# Side-chain changes in an antibody Fv against an Amanita muscaria DRBM domain

The target is a DRBM domain-containing protein from Amanita muscaria, possibly just one domain of it. The site covers a face of its β-sheet, neighbouring loops and part of a helix.

Target: MSTVGQPPISTAAPKVLLNNRCKGRANIEYETSKRGLDHQPTYTCAVQINGTTWGTGSGASKKDAENAAAAAAVKHGDERGAFNAF

Starting Fv: VH: QVHLVQSGSELKKPGASVKVSCKASGYRIRDHDAKWVRQAPGQGLEWMGWILRLFDQSAYAQGFTGRFVFSLDTSVDTAFLEISSLKTEDTGIYYCATRLTIPDPENPSRWVLKDVWGRGTLVTVSS VL: QSVLTQPPSASGTPGQSVNISCSGSSSIVANSAVYWYQQLPGTAPKLLIYRDNNRPSGVPDRFSGSKSDTSASLAISGLRSEDEADYYCATTDLPVRLGLFGGGTKLTVL

In silico complex, binder last:
Amino acid sequence: MSTVGQPPISTAAPKVLLNNRCKGRANIEYETSKRGLDHQPTYTCAVQINGTTWGTGSGASKKDAENAAAAAAVKHGDERGAFNAF
Amino acid sequence: QVHLVQSGSELKKPGASVKVSCKASGYRIRDHDAKWVRQAPGQGLEWMGWILRLFDQSAYAQGFTGRFVFSLDTSVDTAFLEISSLKTEDTGIYYCATRLTIPDPENPSRWVLKDVWGRGTLVTVSS
Amino acid sequence: QSVLTQPPSASGTPGQSVNISCSGSSSIVANSAVYWYQQLPGTAPKLLIYRDNNRPSGVPDRFSGSKSDTSASLAISGLRSEDEADYYCATTDLPVRLGLFGGGTKLTVL
Repeated sequence: MSTVGQPPISTAAPKVLLNNRCKGRANIEYETSKRGLDHQPTYTCAVQINGTTWGTGSGASKKDAENAAAAAAVKHGDERGAFNAF
Repeated sequence: QVHLVQSGSELKKPGASVKVSCKASGYRIRDHDAKWVRQAPGQGLEWMGWILRLFDQSAYAQGFTGRFVFSLDTSVDTAFLEISSLKTEDTGIYYCATRLTIPDPENPSRWVLKDVWGRGTLVTVSS
Repeated sequence: QSVLTQPPSASGTPGQSVNISCSGSSSIVANSAVYWYQQLPGTAPKLLIYRDNNRPSGVPDRFSGSKSDTSASLAISGLRSEDEADYYCATTDLPVRLGLFGGGTKLTVL
């Protein structure tokens, strides 16, 4: 299936894209935790929309993990048609 | 009005199975994650794990990865916990819970998180 | 693995303030969101504080949460007899991490 009519994910700000998919009508919360060695930490993030988990992601920084979680939420929501509720 | 209604107390012998139900009322269970918590008599709370609805996945805490199975039936808005090969140490109260984020009634420009818990189901396992 | 430690008991008199601590066996408190639950006798737990210092709708502002690098604290000001309950700290219940409860603190109001 083509992605015709959808912006490329690689250049978008994933958190802004997620908000736009929700039409600004949802509570979007990022919850992040850290693990691993202090000089090589891994951050893990879950993004919750109205209290429900929509995506998870990881990265070397809190920002990277949040962006990964948002991108995952956009992808997951698009694949399942879940944004039709907004 | 959002409620979780759990099935009634169970008395079982070791080796039997039990299936605890947790019916959502006032919302559709397909739209929210569900979690399970155990409390043994006189003891504290233990996370057992959760069902992540959008992922169609269950995650189990250590110690709950064998005989414990979470499931959903979205046609009747009900979550289930099944415990097989019951042991006397499985005796306890089993809670289901979910989470909502809603506008604050006192300050509608603000979102607040709300947990919803069932009343618990006592499972007693004795010979 | 990680352990959340709470004092087994705490006490105060009506009108006083009390703090209940929650410390981690590692950096878990610093590195994860902290939640607080109240459990009145014979009832299900009730969420008091989420993500360190936020109150759900209906929780009075005399309940507050805070944390440092090594510990979290639940403060209850203007203590009332109905505050007599068990209190649990918990870490985040992120889907990529397992949740963890502290052992609980029994608060007595004298």

All structures and binding outcomes here are computer predictions, with nothing measured at the bench. Numbering runs sequentially along each chain rather than following an antibody scheme. Binder residues carry a VH or VL label, and unlabelled residues are the target's. Each mutant is built on and compared with the template, meaning the best design so far.

## VH p.Thr101Ser

With VH p.Thr101Ser in place, predicted binding is about the same as for the template. In CDR-H3, VH Thr101 rests against the target's Asn27 and Asn50 and forms a backbone-to-backbone hydrogen bond with Asn50. Serine keeps all that and trades a hydrogen bond to the Gly51 backbone for one to Asn27, so the methyl group seems dispensable. The template keeps threonine.

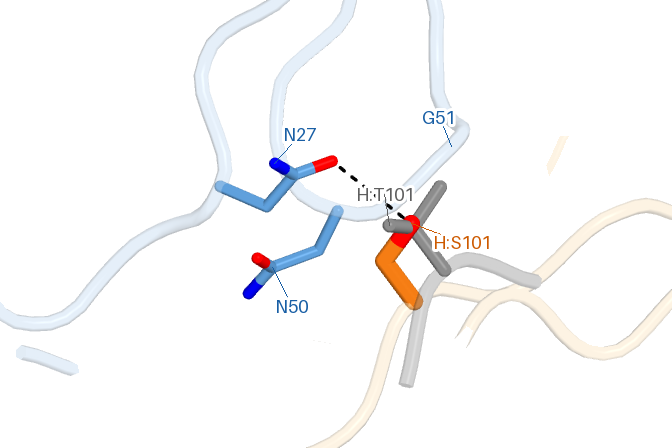
VH p.Thr101Ser beside Asn27, Asn50 and Gly51, with the old side chain gray, the new one orange and target residues blue. Here and below, any dashes link polar atoms that lie close in one sampled model; only those that persist from model to model count as bonds in the text.

## VL p.Arg51Asn

The change VL p.Arg51Asn is predicted to hurt binding badly. VL Arg51, in CDR-L2, lies against Glu29, forms a salt bridge with Glu31 and hydrogen-bonds to Gln48. The mutant has no reliable pose, probably because asparagine lacks the reach and positive charge that suit this acidic patch.

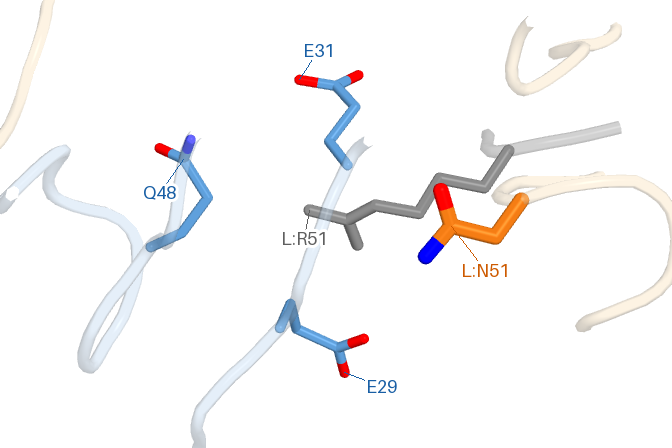
VL p.Arg51Asn with the target's Glu29, Glu31 and Gln48.

## VH p.Leu100Asp / VL p.Tyr35Ser

With VH p.Leu100Asp / VL p.Tyr35Ser, the binder is expected to fall far short of the template. VH Leu100 only grazes Asn50, while VL Tyr35 in CDR-L1 leans on Glu31 and hydrogen-bonds to it. No dependable complex emerges. Losing the ring or adding a charge in CDR-H3 could each be responsible.

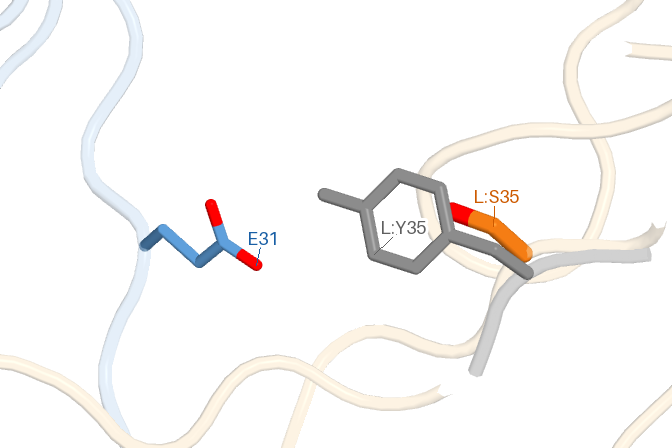
VL p.Tyr35Ser with the target's Glu31.

## VL p.Arg51Phe / VL p.Pro95Lys

For VL p.Arg51Phe / VL p.Pro95Lys, computed binding is much weaker than the template's. Phenylalanine cannot supply the arginine's salt bridge or hydrogen bond, and lysine replaces a CDR-L3 proline that sits against Thr53. The pose is uncertain. Losing VL Arg51 may be explanation enough, which leaves the lysine's effect unknown.

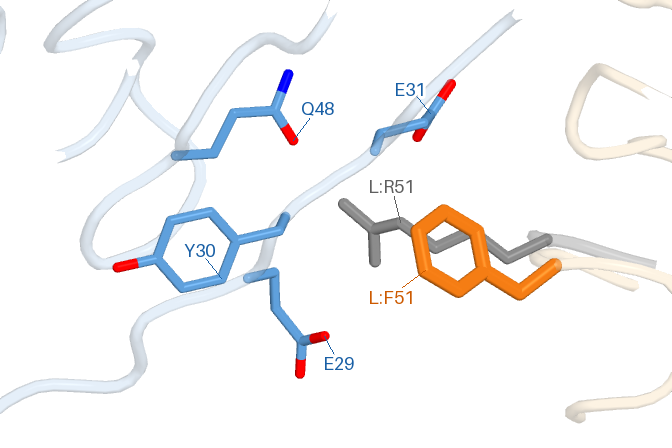
VL p.Arg51Phe laid onto the template's pose, with Glu29, Tyr30, Glu31 and Gln48.

## VH p.Asp56Ser

The change VH p.Asp56Ser neither helps nor hurts predicted binding. VH Asp56, in CDR-H2, forms a salt bridge with Arg80 on the target's helix. Serine makes no lasting contact, and neighbouring VH Phe55 slips off Trp54. Apparently this bridge is worth little, as is common when water competes for the charges. The template stays as it is.

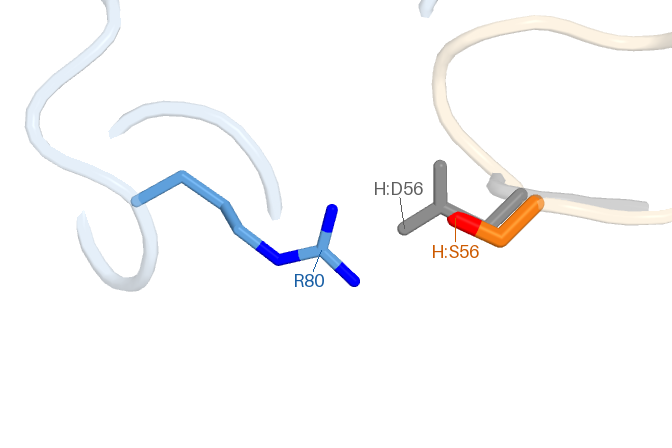
VH p.Asp56Ser with the target's Arg80.

## VL p.Thr92Lys

With VL p.Thr92Lys, the modelled binder greatly underperforms the template. VL Thr92, in CDR-L3, touches Glu31 and hydrogen-bonds to it. Lysine looks like a natural partner for glutamate, yet no convincing pose results. The long side chain may not fit where other VL residues already surround Glu31.

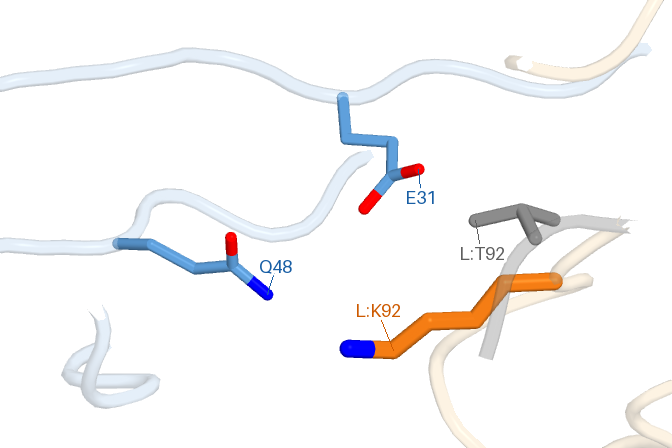
VL p.Thr92Lys with the target's Glu31 and Gln48.

## VH p.Phe55Arg / VL p.Arg51Leu

With VH p.Phe55Arg / VL p.Arg51Leu, predicted binding is far weaker than for the template. VH Phe55 nestles against Trp54, Gly55 and His76, and arginine there would bring positive charge toward Arg80. Leucine, meanwhile, cannot pair with Glu31. The complex cannot be placed reliably, and the VL Arg51 loss obscures any cost of the VH change.

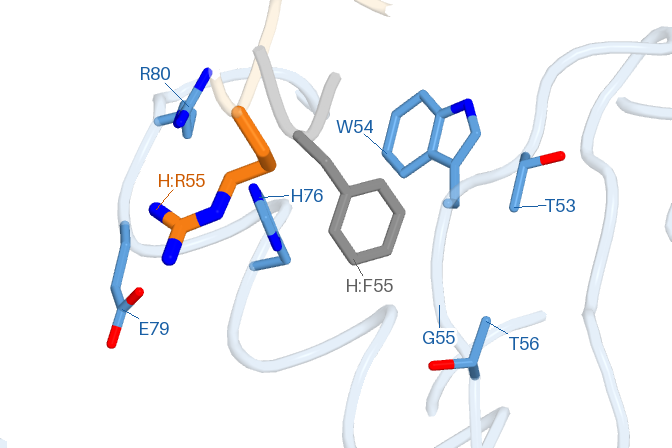
VH p.Phe55Arg laid onto the template's pose, with target residues including Trp54, Gly55, His76 and Arg80.

## VH p.Leu54Glu / VL p.Asp93Ser

The pair VH p.Leu54Glu / VL p.Asp93Ser is computed to hurt binding severely. VH Leu54 contacts Trp54 and His76, with backbone hydrogen bonds to His76 and Arg80, whereas VL Asp93 merely brushes Glu31. There is no trustworthy pose. A carboxylate against the aromatic patch is the likelier culprit, though neither change is tested alone.

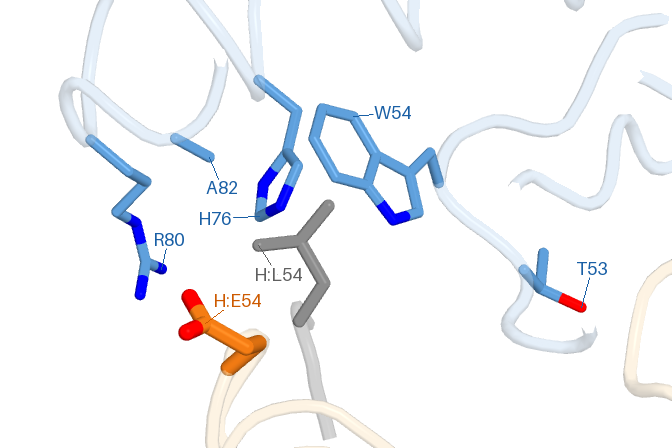
VH p.Leu54Glu with target residues including Trp54, His76 and Arg80.

## VH p.Asp31Glu / VL p.Leu94Val

With VH p.Asp31Glu / VL p.Leu94Val, the binder roughly matches the template in the prediction. VH Glu31 keeps the backbone hydrogen bond to Thr52, which needs no particular side chain. VL Leu94 touches Glu31 and Ala46, while valine settles against Ser33, Thr44, Cys45 and Ala46 and adds a backbone hydrogen bond to Thr44. Both changes preserve the chemistry, and neither is carried forward.

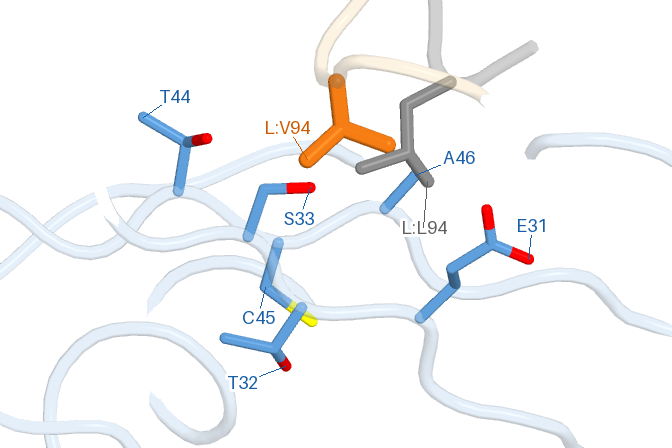
VL p.Leu94Val with target residues including Glu31, Ser33, Thr44, Cys45 and Ala46.

## VH p.Leu52Lys

With VH p.Leu52Lys in place, expected binding is weaker than for the template. VH Leu52 hardly reaches Thr53, yet the mutant lacks a well-defined pose. That slight contact does not explain the loss, so perhaps leucine helps shape CDR-H2.

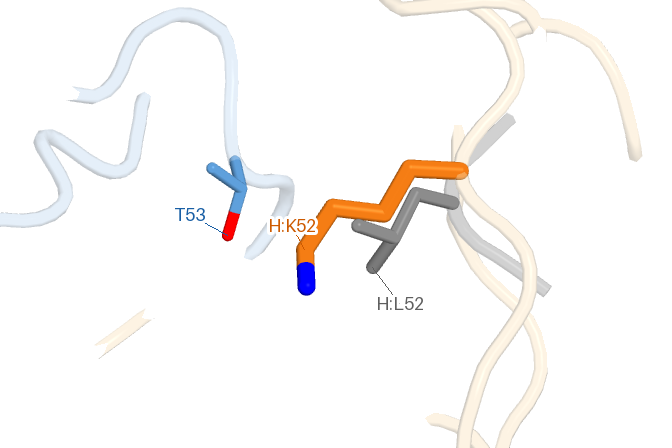
VH p.Leu52Lys with the target's Thr53.

## VH p.Asp56Gln / VH p.Thr101Asn

The pair VH p.Asp56Gln / VH p.Thr101Asn sharply hurts predicted binding. Glutamine gives up the Arg80 salt bridge, asparagine puts a larger amide beside Asn27, Asn50 and Gly51, and no credible pose remains. Since serine is tolerated at both positions, side-chain size may matter, but the two effects cannot be separated.

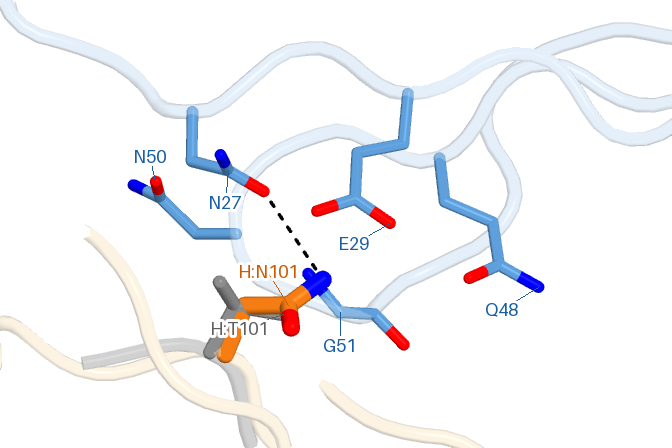
VH p.Thr101Asn with target residues including Asn27, Asn50 and Gly51.

## VH p.Arg28Lys / VH p.Leu100Met

With VH p.Arg28Lys / VH p.Leu100Met, the binder is predicted to outperform the template. Neither arginine nor lysine at VH 28 holds a target contact, and VH Met100 skims Gly51 as well as the Asn50 that leucine grazes. Such small differences do not account for the gain. Both changes enter the template.

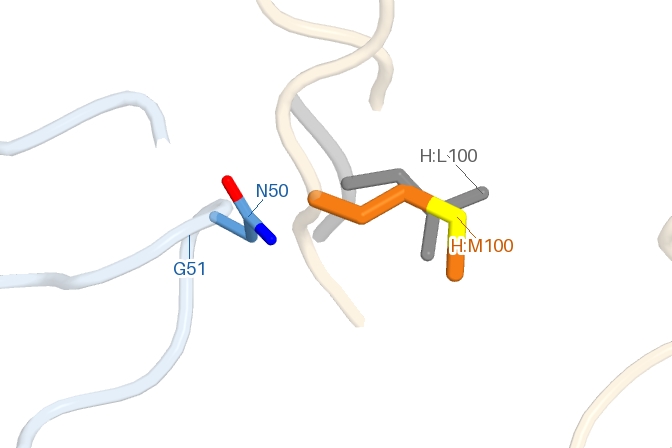
VH p.Leu100Met with the target's Asn50 and Gly51.

## VH p.Arg53Asp

With VH p.Arg53Asp, modelled binding is far stronger than for the template. VH Arg53 puts a positive charge close to the target's Arg80. Aspartate removes that pairing and makes a backbone hydrogen bond to Arg80, with no salt bridge, so relief of repulsion is a plausible cause.

The surroundings shift too. VH His32 now meets Asn50 and VH Leu52 meets Thr52, while VH Asp33 loses its hydrogen bonds to Thr53, VH Phe55 leaves Gly55, and VH Arg30 comes near Arg80. This mutant becomes the template.

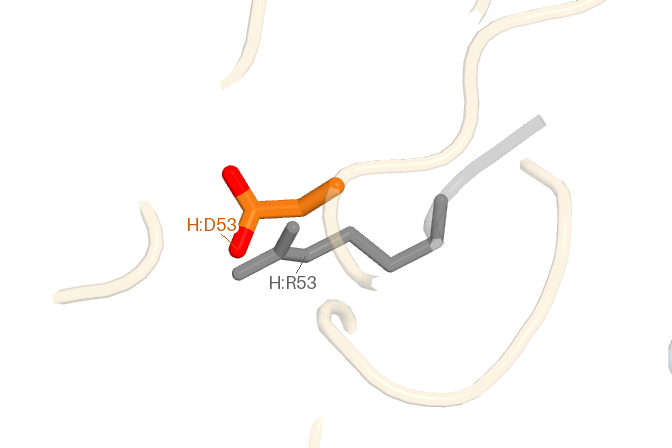
VH p.Arg53Asp with the earlier binder laid onto the mutant's pose, where no target residue is close enough to draw.

## VL p.Arg51Asn / VL p.Leu94Asp

The pair VL p.Arg51Asn / VL p.Leu94Asp hurts computed binding. In this template, VL Arg51 bridges to both Glu29 and Glu31 and bonds to Gln48, while asparagine only grazes Glu31. VL Asp94 abandons leucine's contacts with Thr32, Thr44, Cys45 and Ala46 and puts negative charge near Glu31. New contacts from VH Leu54 to Ala82 and VL Asn31 to Ser33 evidently do not compensate.

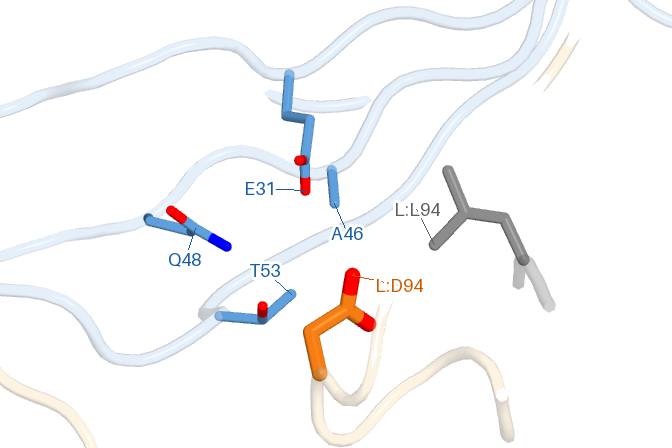
VL p.Leu94Asp, with the earlier binder laid onto the mutant's pose, beside Glu31, Ala46, Gln48 and Thr53.

## VH p.Asp33Glu / VL p.Pro95Glu

With VH p.Asp33Glu / VL p.Pro95Glu, the binder is expected to outperform the template. VH Asp33 scarcely reaches Thr52, but the longer glutamate lies against it and hydrogen-bonds to the Thr53 backbone. VL Pro95 touches Thr44 and Thr56, whereas glutamate keeps the Thr44 contact and adds a hydrogen bond to it.

Nearby, VL Leu94 trades Ala46 for Glu31, VL Arg97 gains Thr56 and VH Leu54 gains Ala82. Either new hydrogen bond could contribute, and both changes join the template.

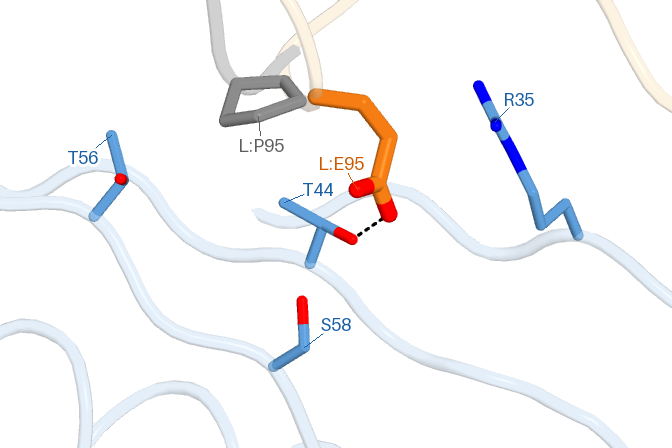
VL p.Pro95Glu with the target's Arg35, Thr44, Thr56 and Ser58.

## VL p.Arg51Asp / VL p.Arg97Lys

With VL p.Arg51Asp / VL p.Arg97Lys, predicted binding is much weaker than for the template. Aspartate reverses the charge facing Glu31, while lysine keeps the charge of VL Arg97, which lies on Thr53 and Thr56. No reliable pose is found. The reversal is the stronger suspect, given the other VL Arg51 mutants.

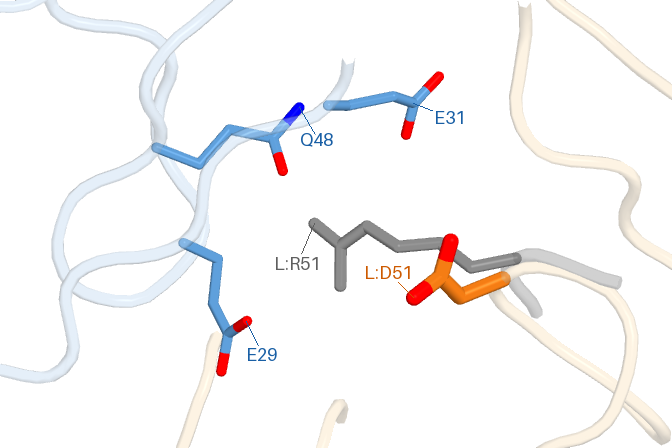
VL p.Arg51Asp laid onto the template's pose, with Glu29, Glu31 and Gln48.

## VH p.Met100Arg / VL p.Tyr35His

The pair VH p.Met100Arg / VL p.Tyr35His leaves computed binding about level. VH Arg100 just brushes Asn50, much as methionine does. VL His35 loses tyrosine's hydrogen bond to Glu31 and retains only a faint contact, and VH Thr101 loses a hydrogen bond to Asn27. The tyrosine's bond therefore seems inessential, at least in this pairing. The template is unchanged.

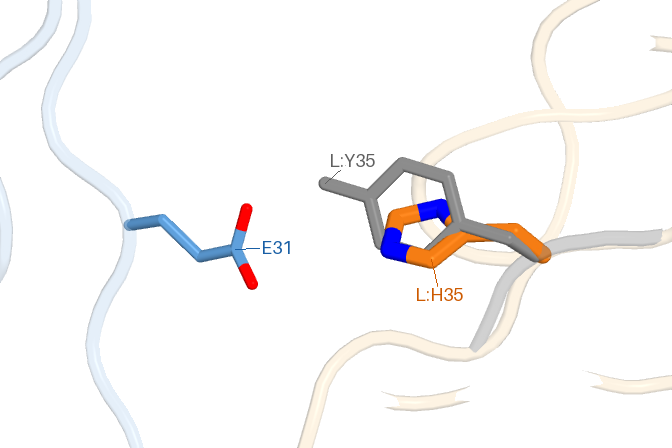
VL p.Tyr35His with the target's Glu31.

## VL p.Leu94Glu / VL p.Arg97Gly

With VL p.Leu94Glu / VL p.Arg97Gly, the binder underperforms the template in the prediction. VL Leu94 covers Glu31, Thr32, Thr44 and Cys45, but glutamate holds only Thr44 and brings like charge near Glu31. Glycine forfeits the VL Arg97 contacts with Thr53 and Thr56. Hydrogen bonds from VL Glu95 to Thr44 and VH Thr101 to Asn27 also disappear. Repulsion and lost packing may both contribute.

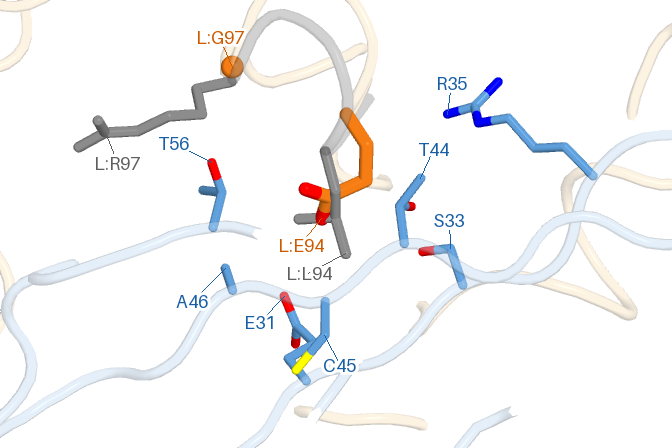
VL p.Leu94Glu / VL p.Arg97Gly with target residues including Glu31, Thr44, Cys45 and Thr56.

## The resulting design and what the target wants

The best design carries VH p.Arg28Lys / VH p.Asp33Glu / VH p.Arg53Asp / VH p.Leu100Met / VL p.Pro95Glu. It is predicted to bind far better than the starting Fv, with a confidently modelled interface.

Final Fv: VH: QVHLVQSGSELKKPGASVKVSCKASGYKIRDHEAKWVRQAPGQGLEWMGWILDLFDQSAYAQGFTGRFVFSLDTSVDTAFLEISSLKTEDTGIYYCATRMTIPDPENPSRWVLKDVWGRGTLVTVSS VL: QSVLTQPPSASGTPGQSVNISCSGSSSIVANSAVYWYQQLPGTAPKLLIYRDNNRPSGVPDRFSGSKSDTSASLAISGLRSEDEADYYCATTDLEVRLGLFGGGTKLTVL

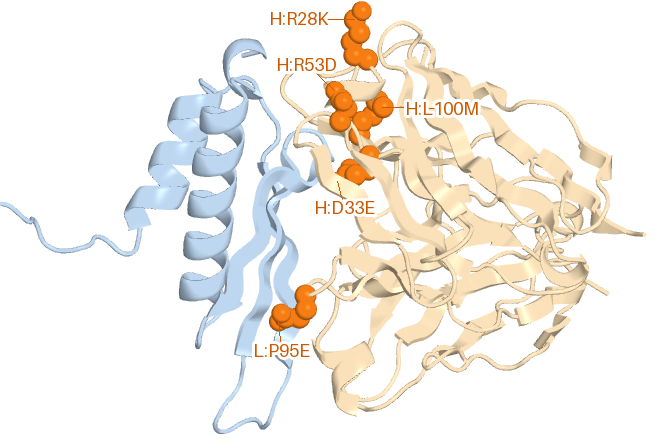
The whole final complex, with the target pale blue, the binder pale orange and side chains that differ from the start as orange spheres.

The predictions favor matching the charge of two target regions. The patch of Glu29, Glu31 and Gln48 wants arginine at VL 51, since every mutant lacking it fares worse. Near Arg80, aspartate is strongly preferred to arginine at VH 53, while the salt bridge from VH Asp56 appears optional.

They also favor retaining nonpolar side chains: VH Leu54 and VH Phe55 against Trp54 and the helix, VH Leu52 by Thr52, and leucine or valine at VL 94 on the sheet. Among polar contacts, threonine or serine at VH 101 suits Asn27 and Asn50. Glutamates at VH 33 and VL 95, supported only as a pair, reach the Thr53 backbone and Thr44.

Avoid lysine at VL 92 or VH 52, each predicted to weaken binding on its own. Acidic residues at VL 51, VL 94 or VH 54 also look unfavorable, though that evidence comes from double mutants.